User: The target is a bacterial TPM domain-containing protein, possibly just one domain of it, and the design is a 63-residue minibinder.

Target sequence: MAKDAFTEEEKKQIVNAIKEAEKNTSGEIQVHLENHCKEDVMDHAAHIFKTLKMHKTELRNGVLFYMAIKDHKFAILGDAGINNKVPEHFWDDIKEHMLSHFKNGDLTAGLSEGIKMAGEQLASHFPYQKDDENELPDEISFGKN

Starting binder: VTPEEIEDLEDFVLLAELPPLAYIDWARDLSKEEIAEKVRAFHERRRARAEEARRILRRVRRQ

Predicted structure:
Amino acid sequence: MAKDAFTEEEKKQIVNAIKEAEKNTSGEIQVHLENHCKEDVMDHAAHIFKTLKMHKTELRNGVLFYMAIKDHKFAILGDAGINNKVPEHFWDDIKEHMLSHFKNGDLTAGLSEGIKMAGEQLASHFPYQKDDENELPDEISFGKN
Amino acid sequence: VTPEEIEDLEDFVLLAELPPLAYIDWARDLSKEEIAEKVRAFHERRRARAEEARRILRRVRRQ
């Protein structure tokens, strides 16, 4: 089970990174972790995005961090509210930073730092507002494989 | 066609332009060209599904 790939302290670190990122931006961040993806990882991540109802936010501002841990594959998907407003190459520095950690076996650090960087960089385009509702859960979603 | 199936079709249409913001395979050193081709192929598959979903929805709604 993917939830056994991380200690309780590591899971807490990732959840805290989500909460910290969402303090800076109106973007709604979720993490989905599983061990294996038997299909194209981007297709499967899009399926997870739909299953978690991340497209149902009022601002179309969901951002999914998806990882197939044992397949060594990762994707970030953003809804139309995000994609239409961020410049080309916006995610390049975030991606490169996360990749460096993943190659060293530091999955928790890579996820936590990438999420925090995303929150900080999204803030300039989607600043947090006090009356924003948190429409998506902050808890990690785990697949069953 | 059930209400759940109609909702799924509508969702596929909404998600047709949901490009990946990043893709990483940390067991391989994929070139920028390889990543771009994977992203392009993904978009093509999503557009094709969305077009099929629109076609089905138009047919169902006319009946």

What does the site look like?

Expert: The target offers a strand, including Phe74 and Ile76, that pairs with a binder strand. Flanking target helices supply greasy residues such as Met42, Trp91 and Phe102, and charged ones such as Lys50 and Lys56. All structures here are computed models, and the outcomes are predictions drawn from them, not measurements.

User: Take the starting design as the baseline. What do the binder substitutions Y23K and I24T do together?

Expert: They are predicted to destabilize the complex severely. Originally Tyr23 touches the target's Val41 and Met42, while Ile24 lies against its Phe74, Lys95, Leu99 and Phe102. The mutant cannot be placed reliably. Losing hydrophobic surface is a plausible cause, but neither substitution can be singled out.

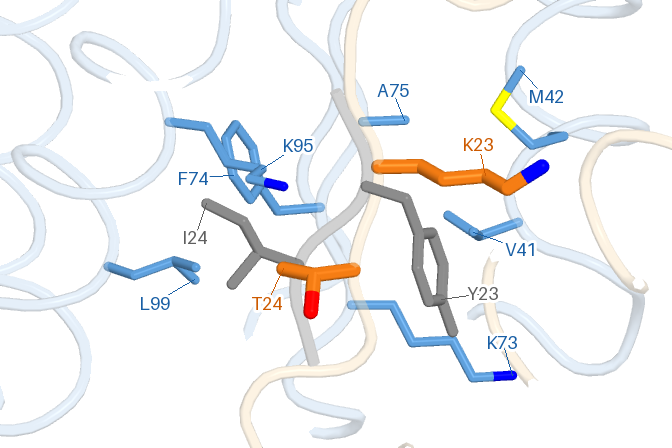
Y23K and I24T near target Val41, Met42, Phe74 and Leu99, with old side chains gray, new ones orange and target residues blue. The close-ups each come from a single predicted structure, whose polar contacts are dashed; a bond that most other predictions lack is treated as absent in the text.

User: What about F42Y, in the second helix?

Expert: Predicted binding is essentially unchanged. Like phenylalanine, tyrosine meets the target's Met42 and Asp43, though it loses Ala46. The baseline stays.

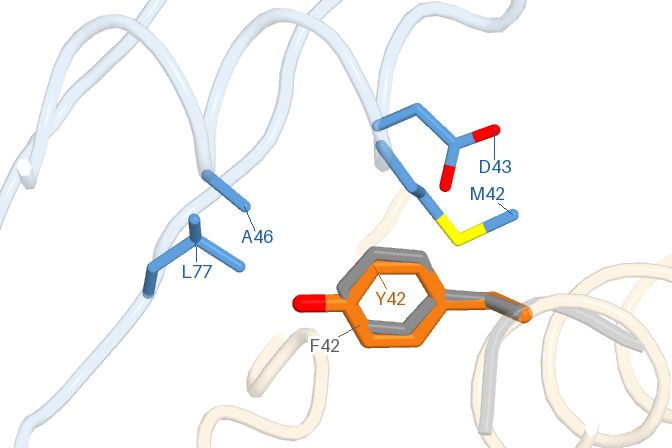
F42Y beside target Met42, Asp43 and Ala46.

User: And A27D with R46M?

Expert: This mutant outperforms in silico and becomes the baseline. In the loop after the strand, Asp27 keeps alanine's contact with the target's His72 and adds a hydrogen bond. In the second helix, Met46 rests on the target's Ala46, which arginine only grazed. Either substitution could be responsible.

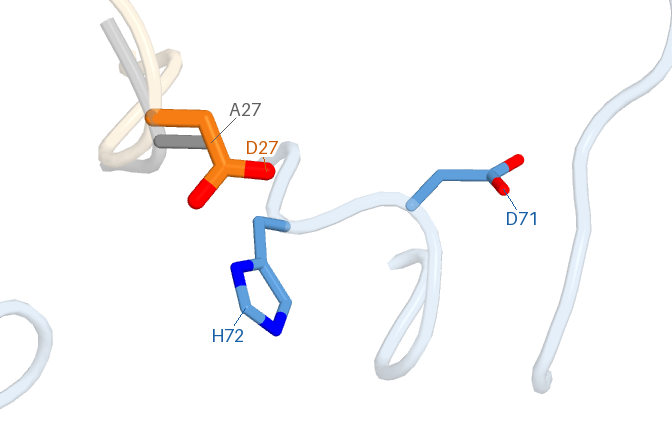
A27D beside target Asp71 and His72.

User: How does Y23I fare?

Expert: It is predicted to be tolerated, with no gain, and is not kept. This strand position trades the target's Val41 for Met42, suggesting that another hydrophobic side chain can serve.

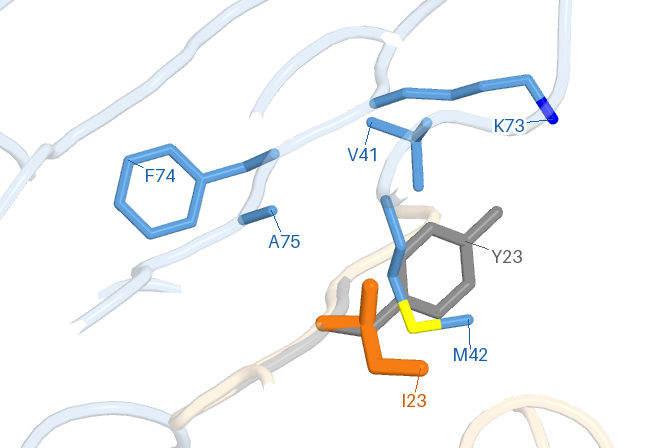
Y23I near target Val41 and Met42.

User: What happens with D29P?

Expert: It is predicted to strengthen binding and joins the baseline. Aspartate's salt bridge to the target's Lys103 disappears, so the local contacts don't explain the gain. Proline may stiffen this loop. Elsewhere, the binder's Pro19 gains a backbone hydrogen bond to the target's Gly78.

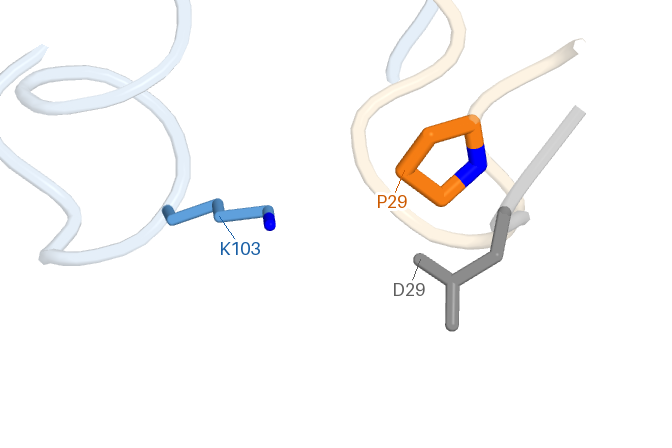
D29P near target Lys103.

User: Next is L21Y, in the strand.

Expert: Predicted binding is sharply reduced. Leu21 makes a backbone hydrogen bond to the target's Ile76 and nestles among its Ile76, Gly78, Ile82 and Trp91. Tyrosine loses all this and meets the target's Met42 and Leu77 instead, perhaps because the ring doesn't fit.

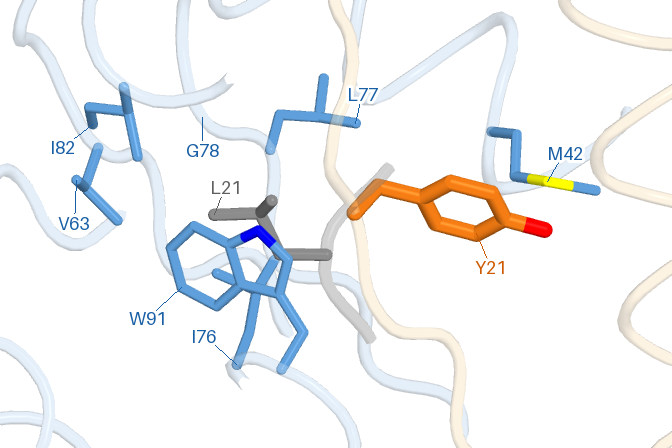
L21Y with target Met42, Ile76, Leu77 and Trp91.

User: And F12H, in the first helix?

Expert: It is predicted to be neutral, so Phe12 stays. Nonpolar contact with the target's Lys50 becomes a hydrogen bond, apparently an even trade.

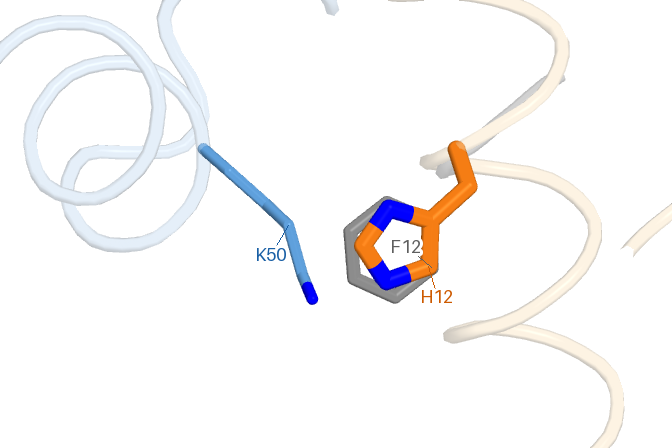
F12H beside target Lys50.

User: What does L21D do?

Expert: It is predicted to be highly damaging. Aspartate gives up leucine's contacts and its pairing with the target's Ile76, leaving a backbone-mediated hydrogen bond to the target's Lys95. A charge is probably costly in this greasy pocket.

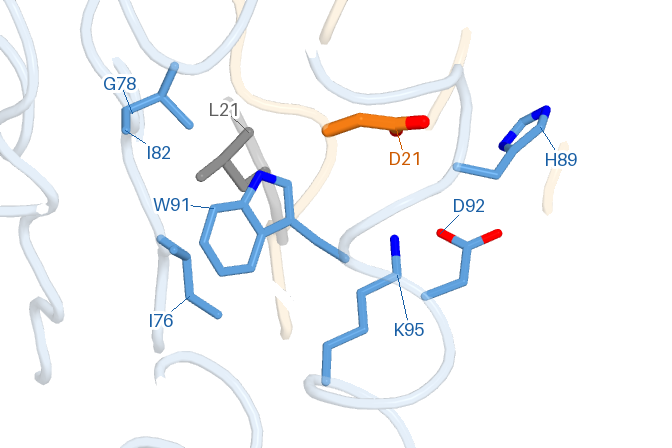
L21D with target Ile76, Trp91 and Lys95.

User: And L21I?

Expert: It underperforms in silico, though less drastically. Isoleucine also loses the pairing with the target's Ile76, shifting to its Met42, Ala75 and Leu77. Since isoleucine matches leucine in size and greasiness, shape seems to matter too.

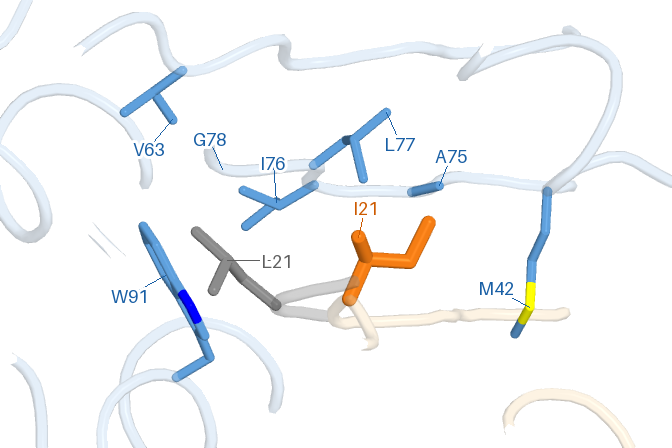
L21I with target Met42, Ala75, Ile76 and Leu77.

User: What about W26L, just past the strand?

Expert: It is predicted to weaken binding greatly. Trp26 spans the target's Met67, His72, Lys73, Phe102 and Leu107. Leucine keeps the backbone bond to His72 but reaches only His72 and Phe102, and a second hydrogen bond is lost. It is probably too small.

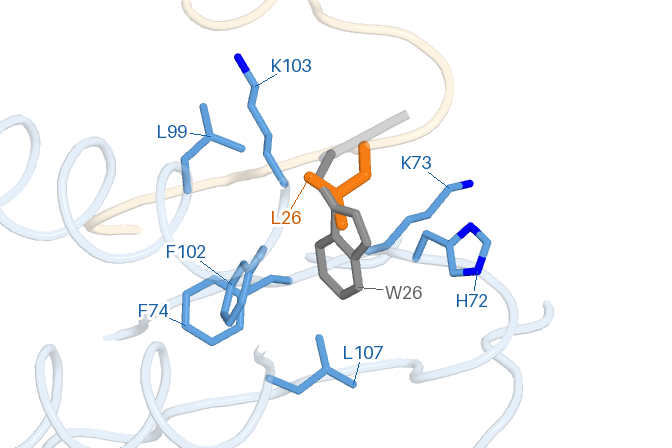
W26L with target His72, Lys73, Phe102 and Leu107.

User: How about A22F?

Expert: A large destabilization of the complex is predicted. Ala22 sits against the target's Ile76 and Lys95. Phenylalanine keeps the backbone bond to Ile76 but leans on the target's Trp91 and Lys95, and nearby binder residues change partners, which suggests crowding.

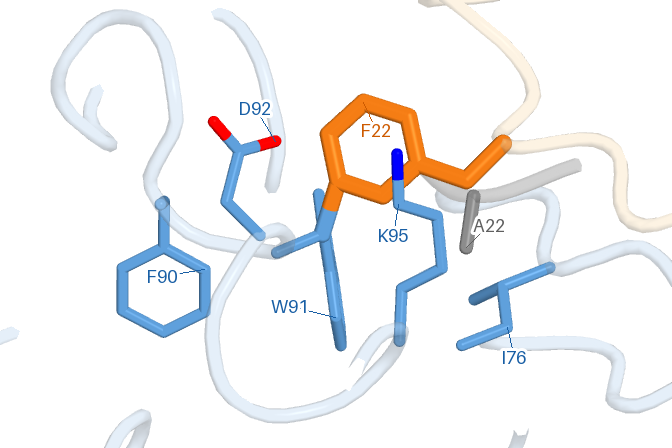
A22F with target Ile76, Trp91 and Lys95.

User: What does F42Y do on the current baseline?

Expert: Here predicted binding is reduced. Phe42 now also reaches the target's Leu77, which tyrosine misses, and the binder's Pro19 loses its bond to the target's Gly78. The hydroxyl's cost apparently depends on the surrounding design.

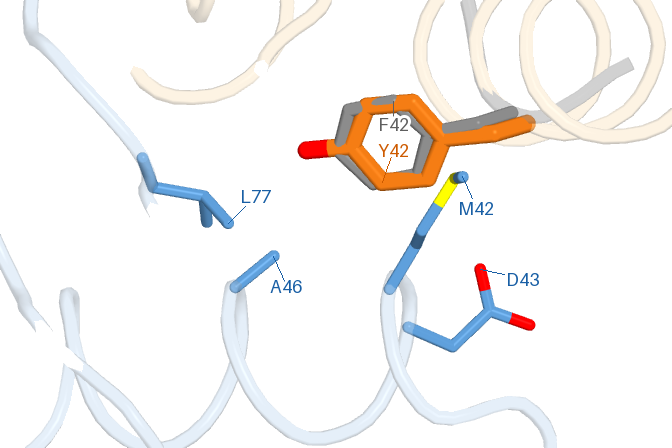
F42Y with target Met42, Asp43, Ala46 and Leu77.

User: And I24Q?

Expert: It is predicted to weaken binding. Glutamine keeps the strand pairing with the target's Phe74 and most contacts, but loses the target's Phe102. A polar amide likely suits this hydrophobic patch poorly.

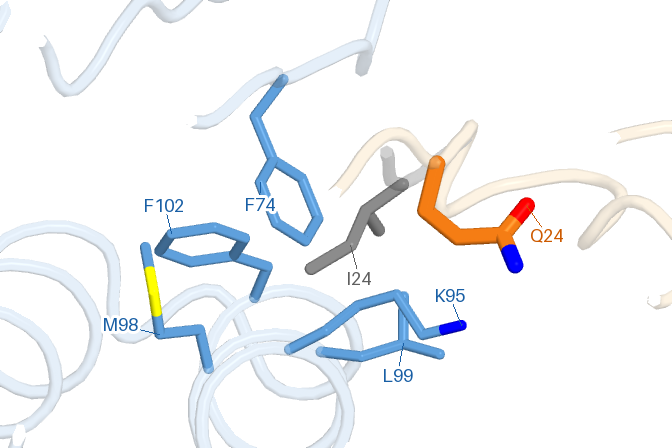
I24Q among target Phe74, Leu99 and Phe102.

User: What about F42H?

Expert: This mutant underperforms in silico. Histidine gains a hydrogen bond to the target's Asp43 but loses its Ala46 and Leu77, so nonpolar coverage appears to be worth more here.

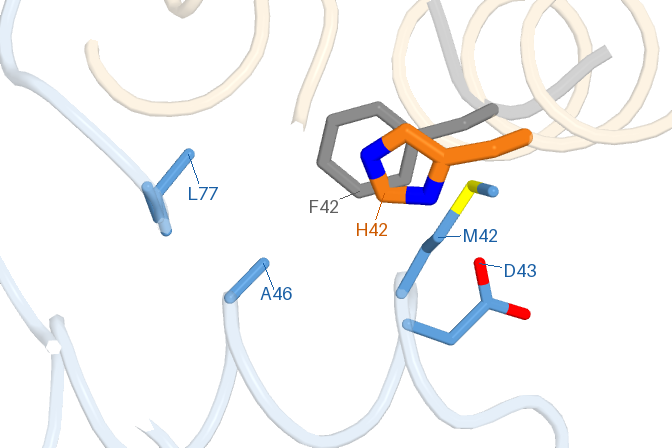
F42H with target Met42, Asp43, Ala46 and Leu77.

User: And V39I, in the same helix?

Expert: It is predicted to destabilize the complex. Both side chains touch the target's Met42, so no local cause is evident, although the binder's Pro19 again loses its bond to the target's Gly78.

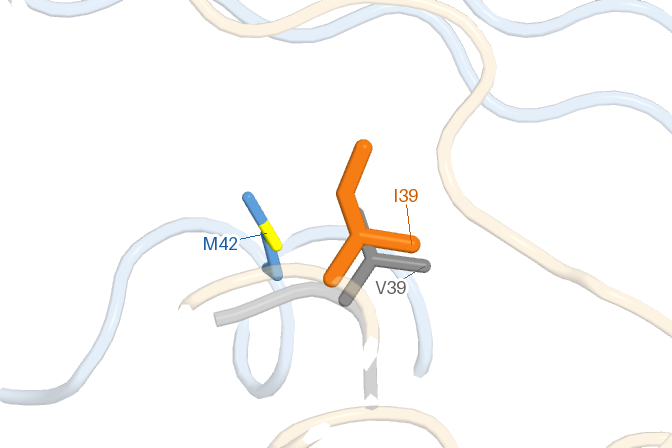
V39I beside target Met42.

User: What happens when F12H is combined with K38R?

Expert: Predicted binding is reduced. His12 only brushes the target's Lys50, where phenylalanine lay against it, while Arg38, in the second helix, makes fuller contact than lysine with the target's Met42. F12H alone looks neutral, so suspicion falls on K38R or the combination.

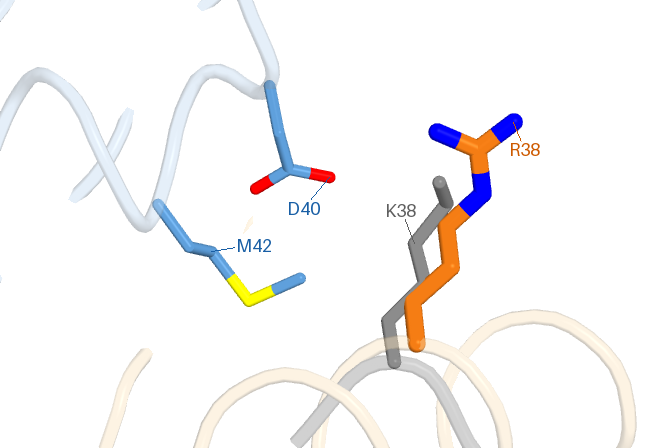
K38R near target Asp40 and Met42.

User: How does L18I do, just before the strand?

Expert: It is predicted to be damaging. Isoleucine keeps leucine's contacts with the target's Phe49, Leu77 and Asp79 but loses its Ala46, and the neighboring bond to its Gly78 goes too. Branching near the backbone may disturb the strand's entry.

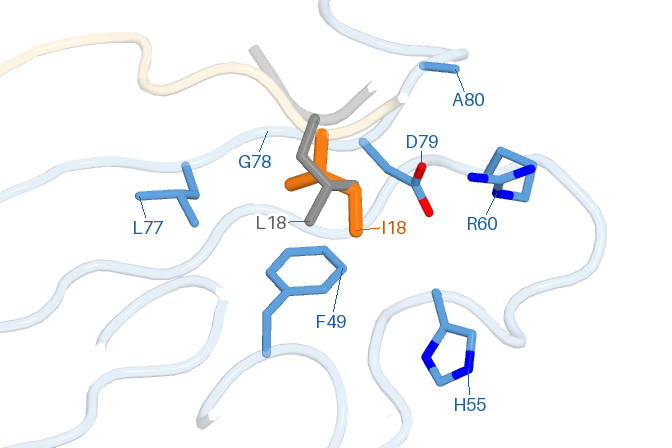
L18I with target Phe49, Leu77 and Asp79.

User: And P19K, at the start of the strand?

Expert: It is predicted to be advantageous and becomes the baseline. Lysine keeps the backbone bond to the target's Gly78 and contact with its Asn83, while shedding proline's packing against Gly78 and Asp79. The binder's Glu17 gains a salt bridge to the target's Arg60, but it does so in some losing mutants too, so the cause is unclear.

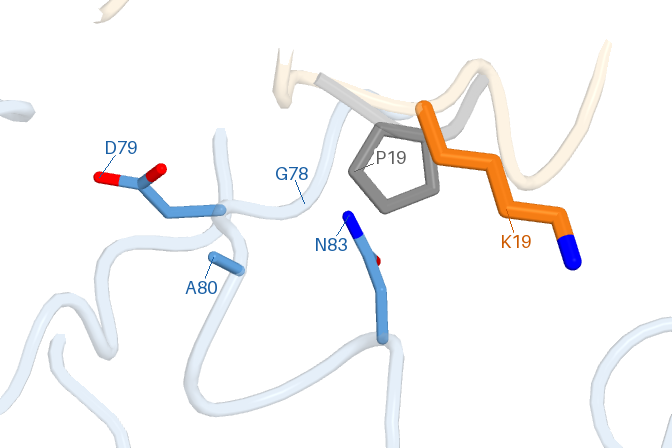
P19K with target Gly78, Asp79 and Asn83.

User: Which design is best overall?

Expert: The one carrying P19K, A27D, D29P and R46M. Its modeled interface is confident, and it far outperforms the start in silico.

Its sequence: VTPEEIEDLEDFVLLAELKPLAYIDWDRPLSKEEIAEKVRAFHERMRARAEEARRILRRVRRQ

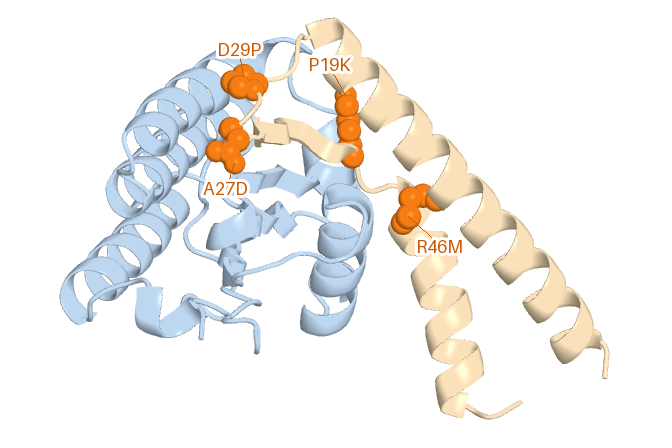
The final complex, with the target pale blue, the binder pale orange and side chains that differ from the start as orange spheres.

User: So what does this target want from a binder?

Expert: The predictions favor a strand whose backbone pairs with the target's His72, Phe74, Ile76 and Gly78. Along it, the binder does best with leucine at 21, a small residue at 22, hydrophobic residues at 23 and 24, and a broad tryptophan at 26. Leu18, Val39 and Phe42 support this core. Around it, the models favor the binder's Lys19 and Pro29, and Asp27 and Met46 as a pair. Acidic residues in the first helix face the target's Lys50 and Lys56, though their contribution is untested.

The predictions argue against polar side chains at binder positions 21 and 24, bulky rings at 21 and 22, and shrinking Trp26. Even swapping leucine for isoleucine is disfavored at 18 and 21, and many losing mutants also give up the backbone bond to the target's Gly78.